Scientist: How does a small helical protein grip a proline-rich loop, which offers few backbone hydrogen-bond donors, together with a sheet that mixes greasy and charged side chains? That is the problem on this C-type lysozyme inhibitor domain-containing protein from Sphingomonadales.

The target sequence is: MLAGCSGTDTADTSSNNQAEAPPVAMPPPIVASHTYRCVGGDVIYVDFLKDELSINVRQGSSGPSARLTAPAPDSTYAGNGMTLTVSGKDIDVREPGKPSRKCARA

The starting 64-residue minibinder is: DDRNREEYKREVFRKYREEYRVRGGRISRGDFRNFVEWVFELNAEIRRYPDLFDDIIREWDRRQ

Predicted structure:
């Protein structure tokens, strides 16, 4: 059974008014950022986010950022036809129709 | 309304600076644009201001 409607009106104090804009939902913060150098000289920037399920991947200094996601921590991140697996200081990056490629943290 | 618009703009810049730029890595216009797009995806209310996205991008460009 629901508890009665309590703790609503009487607690309406100073901060509950229009003093502040409503909270804005924001992307998770970055908790670590690393640069990886792949065979062939390509550079990949990876931002690991606080939710542990998302990363931002940017290919090269002028390339677009892409968001990859994983269904659980410690699993492969995927998105935009790309997968990325972290192994220590290395990553394995896979694209459809190509062999996987190892990149080392710079 | 104008107060809320400017507060959204301020929050975007503050959050990006504090949680993305603080890593000291490269900061590209593309990274910032992608972050702002994500903010707009998360917040239907921000989309009520049709010029806000472009205004934010212009302001970032101006600060560089």
């Amino acid at each position: 059974m629901l508890a009665g409607c309590s703790g609503t009106d009487t607690a309406d104090t100073s901060s509950n008014n229009q003093a502040e804009a409503p909270p804005v939902a924001m992307p998770p913060p970055i908790v670590a950022s690393h640069t990886y150098r792949c065979v062939g000289g390509d550079v990949i920037y990876v931002d690991f986010l606080k939710d542990e399920l998302s990363i931002n991947v940017r290919q090269g200094s002028s390339g677009p950022s892409a968001r990859l996601t994983a269904p659980a921590p410690d699993s492969t991140y995927a998105g935009n036809g790309m997968t990325l697996t972290v192994s220590g200081k290395d990553i394995d990056v896979r694209e459809p129709g190509k062999p996987s490629r190892k990149c080392a943290r710079a | 309304d104008d107060r809320n618009r400017e507060e959204y703009k301020r929050e975007v810049f503050r959050k990006y600076r504090e949680e993305y730029r603080v890593r000291g890595g490269r900061i590209s216009r593309g990274d910032f644009r992608n972050f702002v797009e994500w903010v707009f995806e998360l917040n239907a209310e921000i989309r009520r201001y049709p010029d806000l996205f472009d205004d934010i991008i212009r302001e970032w460009d101006r600060r560089q």

Colleague: The binder's first helix follows the target loop from V24 to I30, while its second covers target P27 and reaches the sheet around L49 and R67. All structures and binding outcomes here are computed, not measured.

Scientist: What does the binder mutation W38->E do?

Colleague: It is predicted to bind far more weakly than the start. W38, on the second helix, lies against target P27, P28, L49 and R67, spanning loop and sheet. The glutamate design has no reliable pose, probably because a small, charged group cannot replace that broad ring.

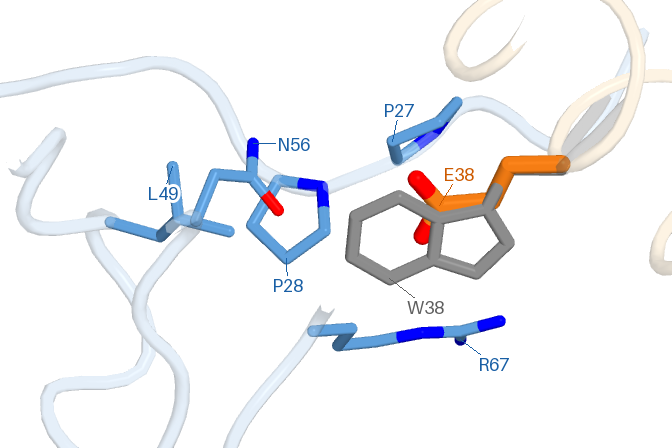
W38->E is overlaid on the earlier pose, with the old side chain gray, the new one orange and target P27, P28, L49 and R67 blue. Dashes in these pictures mark polar contacts in a single prediction; the discussion ignores those that don't recur across predictions.

Scientist: And E7->R/R23->M, on the first helix?

Colleague: That design underperforms the start in silico. E7 has no lasting partner, whereas R23 rests on target I30. The variant's placement is uncertain, and neither mutation can be singled out.

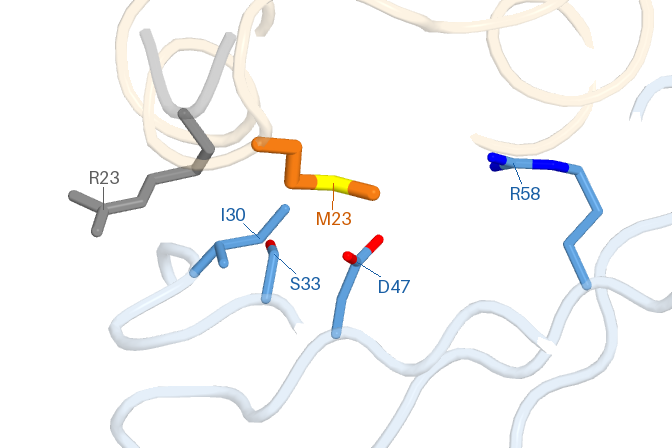
R23->M is overlaid on the earlier pose near target I30, S33, D47 and R58.

Scientist: What about E19->L/Y20->G?

Colleague: The pair is predicted to impair binding severely. E19 only grazes target P29 and I30, but Y20 sits against both and hydrogen-bonds to the target's P28 backbone. No convincing pose remains. Glycine removes the ring and may loosen the first helix, though the leucine could also contribute.

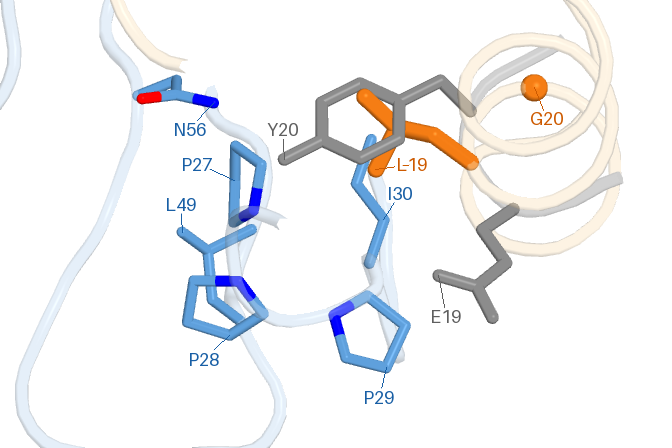
E19->L/Y20->G is overlaid on the earlier pose beside target P28, P29 and I30.

Scientist: How does W38->R/L42->A fare?

Colleague: It underperforms heavily in silico. L42, one turn beyond W38, covers target A25, M26 and P27. Shrinking it while putting a charge in place of tryptophan presumably strips the loop of much of its nonpolar cover, and the binder has no dependable placement.

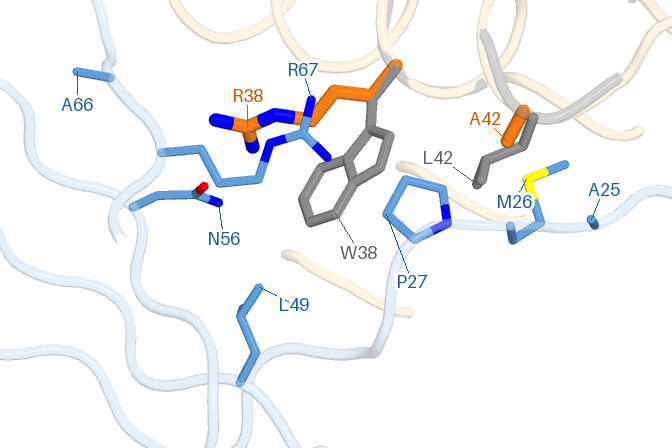
W38->R/L42->A is overlaid on the earlier pose near target M26, P27, L49 and R67.

Scientist: And R3->T/N34->H/W38->Q?

Colleague: This design is predicted to bind much more weakly. In the start, R3 brushes target Q18, and N34 on the second helix meets target S65. The new pose is uncertain. Losing tryptophan is again a plausible cause, even with a neutral replacement, but the other mutations confound it.

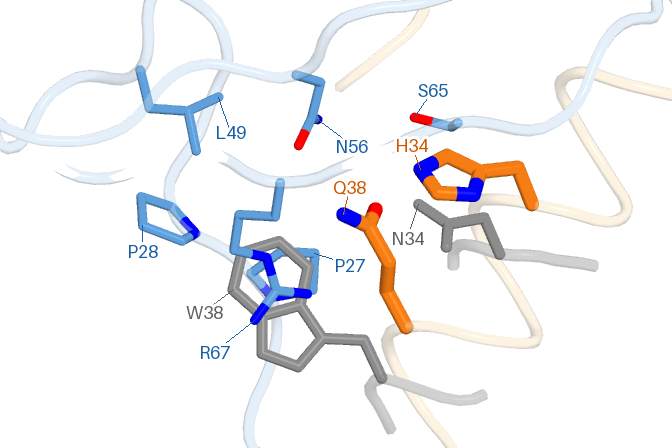
N34->H/W38->Q appears with target P27, L49, N56, S65 and R67.

Scientist: What happens with D31->E/E41->D/L42->I?

Colleague: Together they are predicted to impair binding greatly, so the start remains the running best. D31 forms a salt bridge with target R58 and a hydrogen bond with target S65, while E41 pairs with target R67. These second-helix mutations preserve charge or greasiness yet leave no trustworthy pose, suggesting that reach or shape matters somewhere among them.

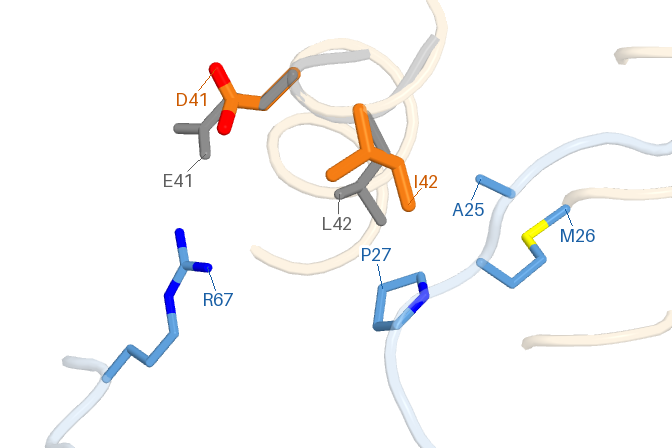
E41->D/L42->I is overlaid on the earlier pose beside target A25, M26, P27 and R67.

Scientist: What does K15->N do?

Colleague: It is predicted to bind far more tightly and becomes the running best. Both lysine and asparagine lie against target M26 from the first helix, so the contacts do not explain the gain. Perhaps a short, neutral side chain is easier to accommodate beside methionine than a long, charged one.

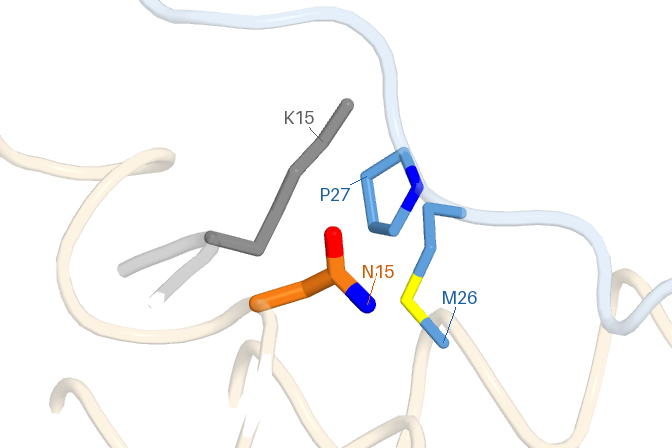
K15->N appears beside target M26 and P27.

Scientist: With N15 carried forward, what about F35->Q?

Colleague: It underperforms by a wide margin in silico. F35, on the second helix, sits on target P27, and the glutamine design has no clear placement. Aromatic faces stack well on proline rings, an interaction that a polar amide probably cannot reproduce.

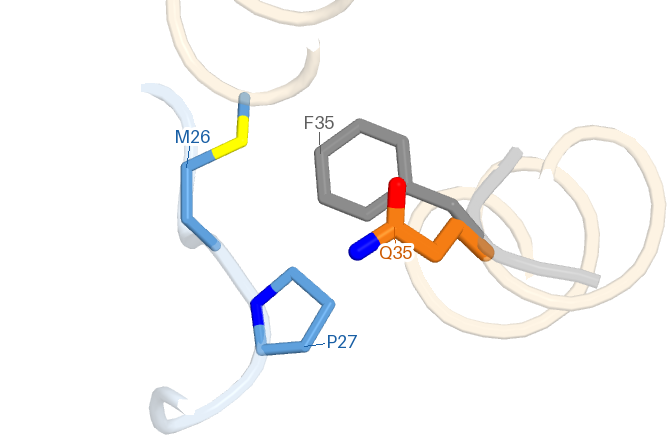
F35->Q is overlaid on the earlier pose near target M26 and P27.

Scientist: And Y20->N/N34->R?

Colleague: That design is predicted to bind far more weakly. In the running best, Y20 leans on target I30, while N34 hydrogen-bonds to target N56 and touches target S65. With no reliable new pose, the lost ring, the bulky new charge or both could be responsible.

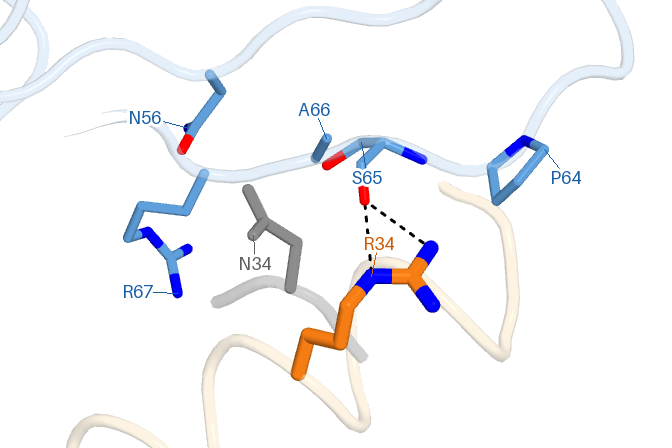
N34->R appears with target N56, S65 and R67.

Scientist: How about N4->Y/F35->E?

Colleague: It is predicted to impair binding sharply. N4, early in the first helix, only skims target A21, whereas F35 covers target P27. The pose is unresolved, but the result fits F35->Q: a polar group seems a poor partner for that proline.

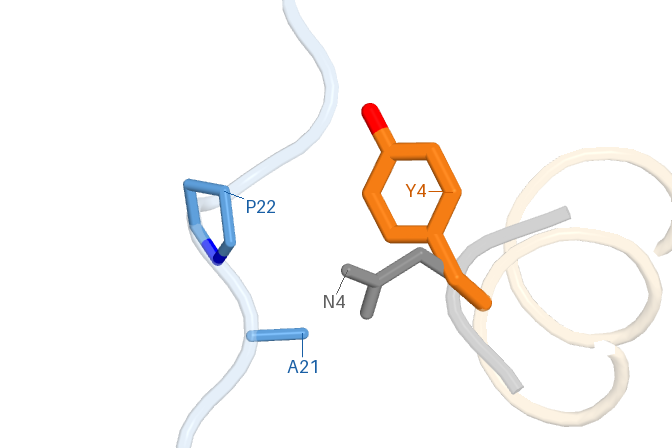
N4->Y is overlaid on the earlier pose beside target A21 and P22.

Scientist: What comes of R3->I/E41->W/L42->I?

Colleague: It strongly underperforms in silico. R3 makes only glancing contact with target Q18 and A19, but tryptophan cannot keep E41's salt bridge to target R67, and isoleucine changes the shape facing the target loop. Either might hurt, and no dependable pose distinguishes them.

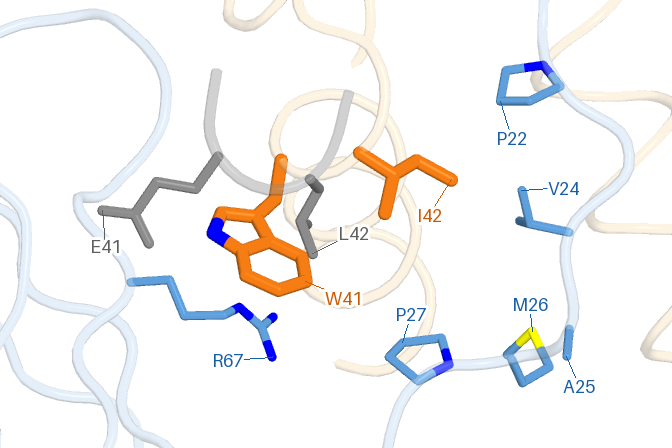
E41->W/L42->I appears with target A25, M26, P27 and R67.

Scientist: And D1->S/E11->L/E19->H?

Colleague: This design outperforms the running best in silico and replaces it. Binder position 1 has no steady contact either way. L11 meets target V24 as glutamate does, presumably with a better nonpolar match. H19 keeps the backbone-to-backbone hydrogen bond with target I30, adds packing there and hydrogen-bonds to the target's P28 backbone. Binder R23 also settles on I30. The credit belongs to the set.

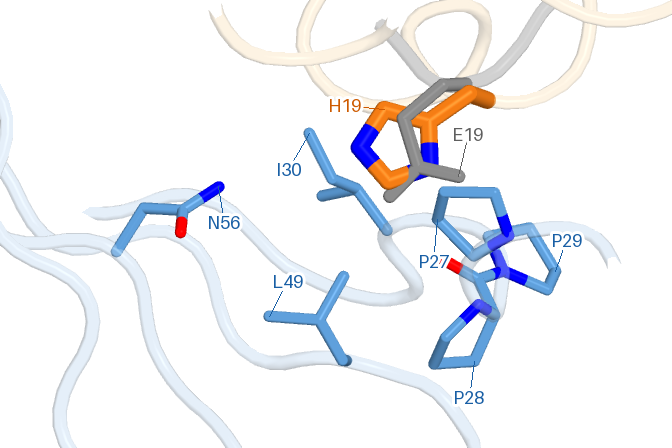
E19->H appears with target P28, P29, I30 and L49.

Scientist: On that background, what does E7->R/L42->F do?

Colleague: It is predicted to improve binding, and both mutations carry forward. Binder position 7 trades contact with target A21 for a hydrogen bond to the target's P22 backbone. F42 covers target P27 and P28 instead of A25 through P27, plausibly another aromatic-proline match. Binder H19 gains target L49, and binder N34 gains target N56 and S65, although binder R23 loses a salt bridge to target D47 and binder W38 leaves target P28. Neither mutation is tested alone.

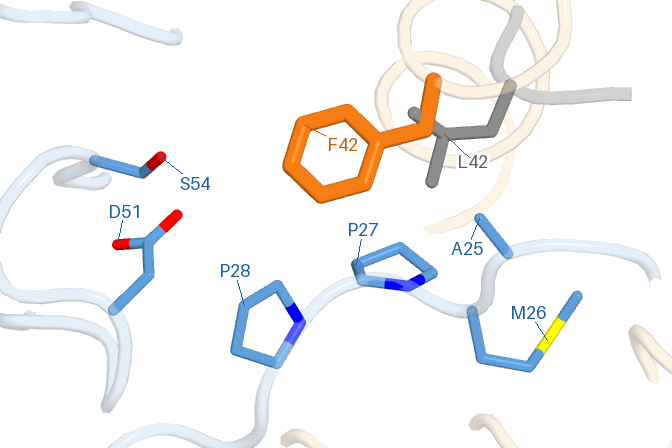
L42->F appears with target A25, M26, P27 and P28.

Scientist: What about N15->E/H19->A/N34->R?

Colleague: It is predicted to bind much more weakly than the running best. Glutamate puts a charge beside target M26, alanine removes the ring lying on target I30 and L49, and arginine replaces an amide bonded to target N56 and R67. The pose is uncertain, and any of these could contribute.

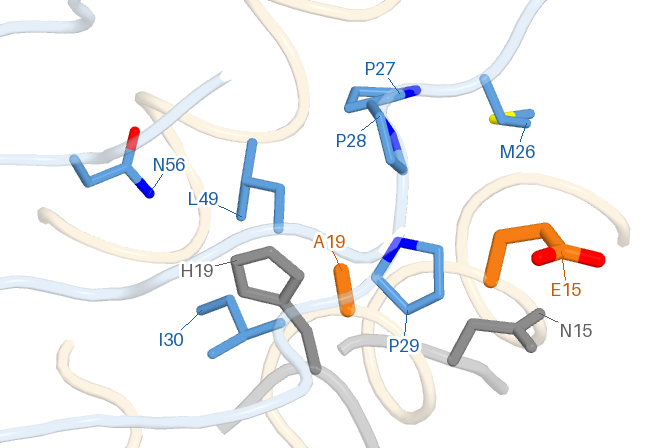
N15->E/H19->A is overlaid on the earlier pose near target M26, P28, I30 and L49.

Scientist: And N34->R by itself?

Colleague: Alone, it is predicted to impair binding greatly. Arginine touches and hydrogen-bonds to target S65 but gives up the bonds to target N56 and R67. Binder E37 also loses its salt bridge to R67, and binder W38 its hydrogen bond to N56. New contacts elsewhere, including binder R23 with target D47, do not compensate. A long cation near target R67 probably disrupts this polar network.

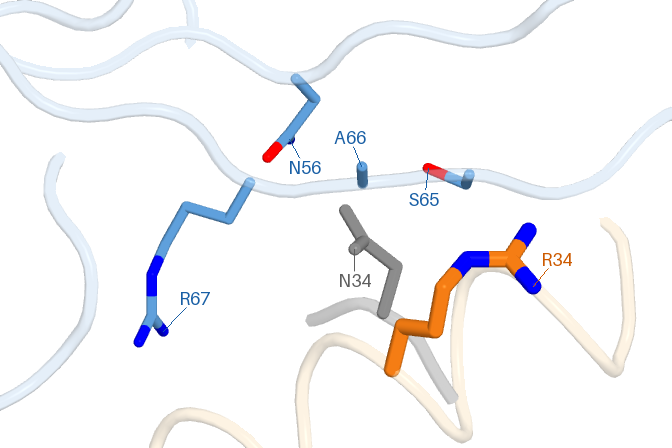
N34->R appears beside target N56, S65, A66 and R67.

Scientist: How does R3->Q/W38->Y fare?

Colleague: It underperforms severely in silico. Binder position 3 goes from no stable contact to brushing target N16. Tyrosine retains target P27, L49 and R67 but lacks tryptophan's contacts with target S54 and T69 and its hydrogen bond to N56. Binder N34, E37 and E41 also stop packing against R67. The smaller ring seems insufficient, though that mutation is not isolated.

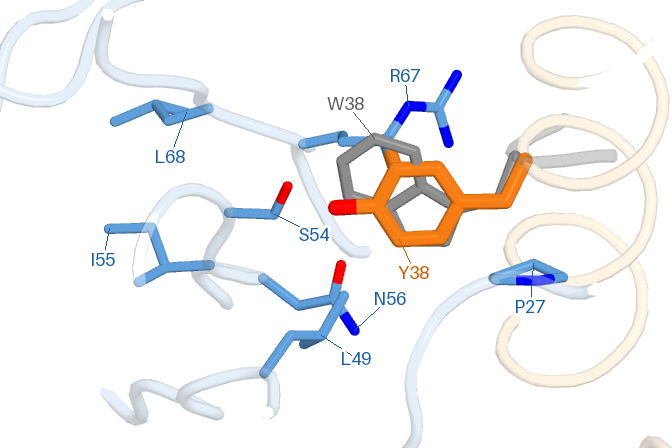
W38->Y appears with target P27, L49, S54, N56 and R67.

Scientist: Which design is best overall?

Colleague: The one carrying D1->S/E7->R/E11->L/K15->N/E19->H/L42->F. It has a confidently modelled interface and is predicted to bind far more tightly than the start.

Its sequence is: SDRNRERYKRLVFRNYREHYRVRGGRISRGDFRNFVEWVFEFNAEIRRYPDLFDDIIREWDRRQ

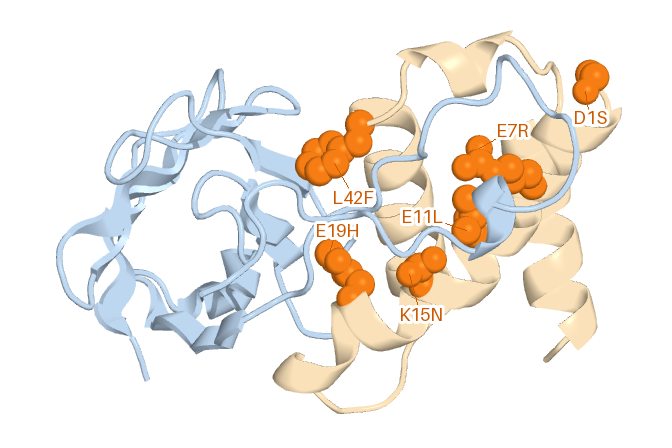
The final complex shows the target in pale blue and the binder in pale orange, with side chains that differ from the start as orange spheres.

Scientist: So what does this target want from a binder?

Colleague: The predictions favor aromatic rings around target P27: F35, W38 reaching across to the sheet and, less certainly, F42. Along the target loop, they favor asparagine over lysine at binder position 15, while support for binder R7, L11, H19 and Y20 comes only from combined mutations. At the sheet, they favor the small, neutral N34 bonding to target N56 and R67, with binder E37 and E41 pairing with that arginine. They argue against polar replacements for F35, giving up tryptophan at 38 and placing arginine at 34.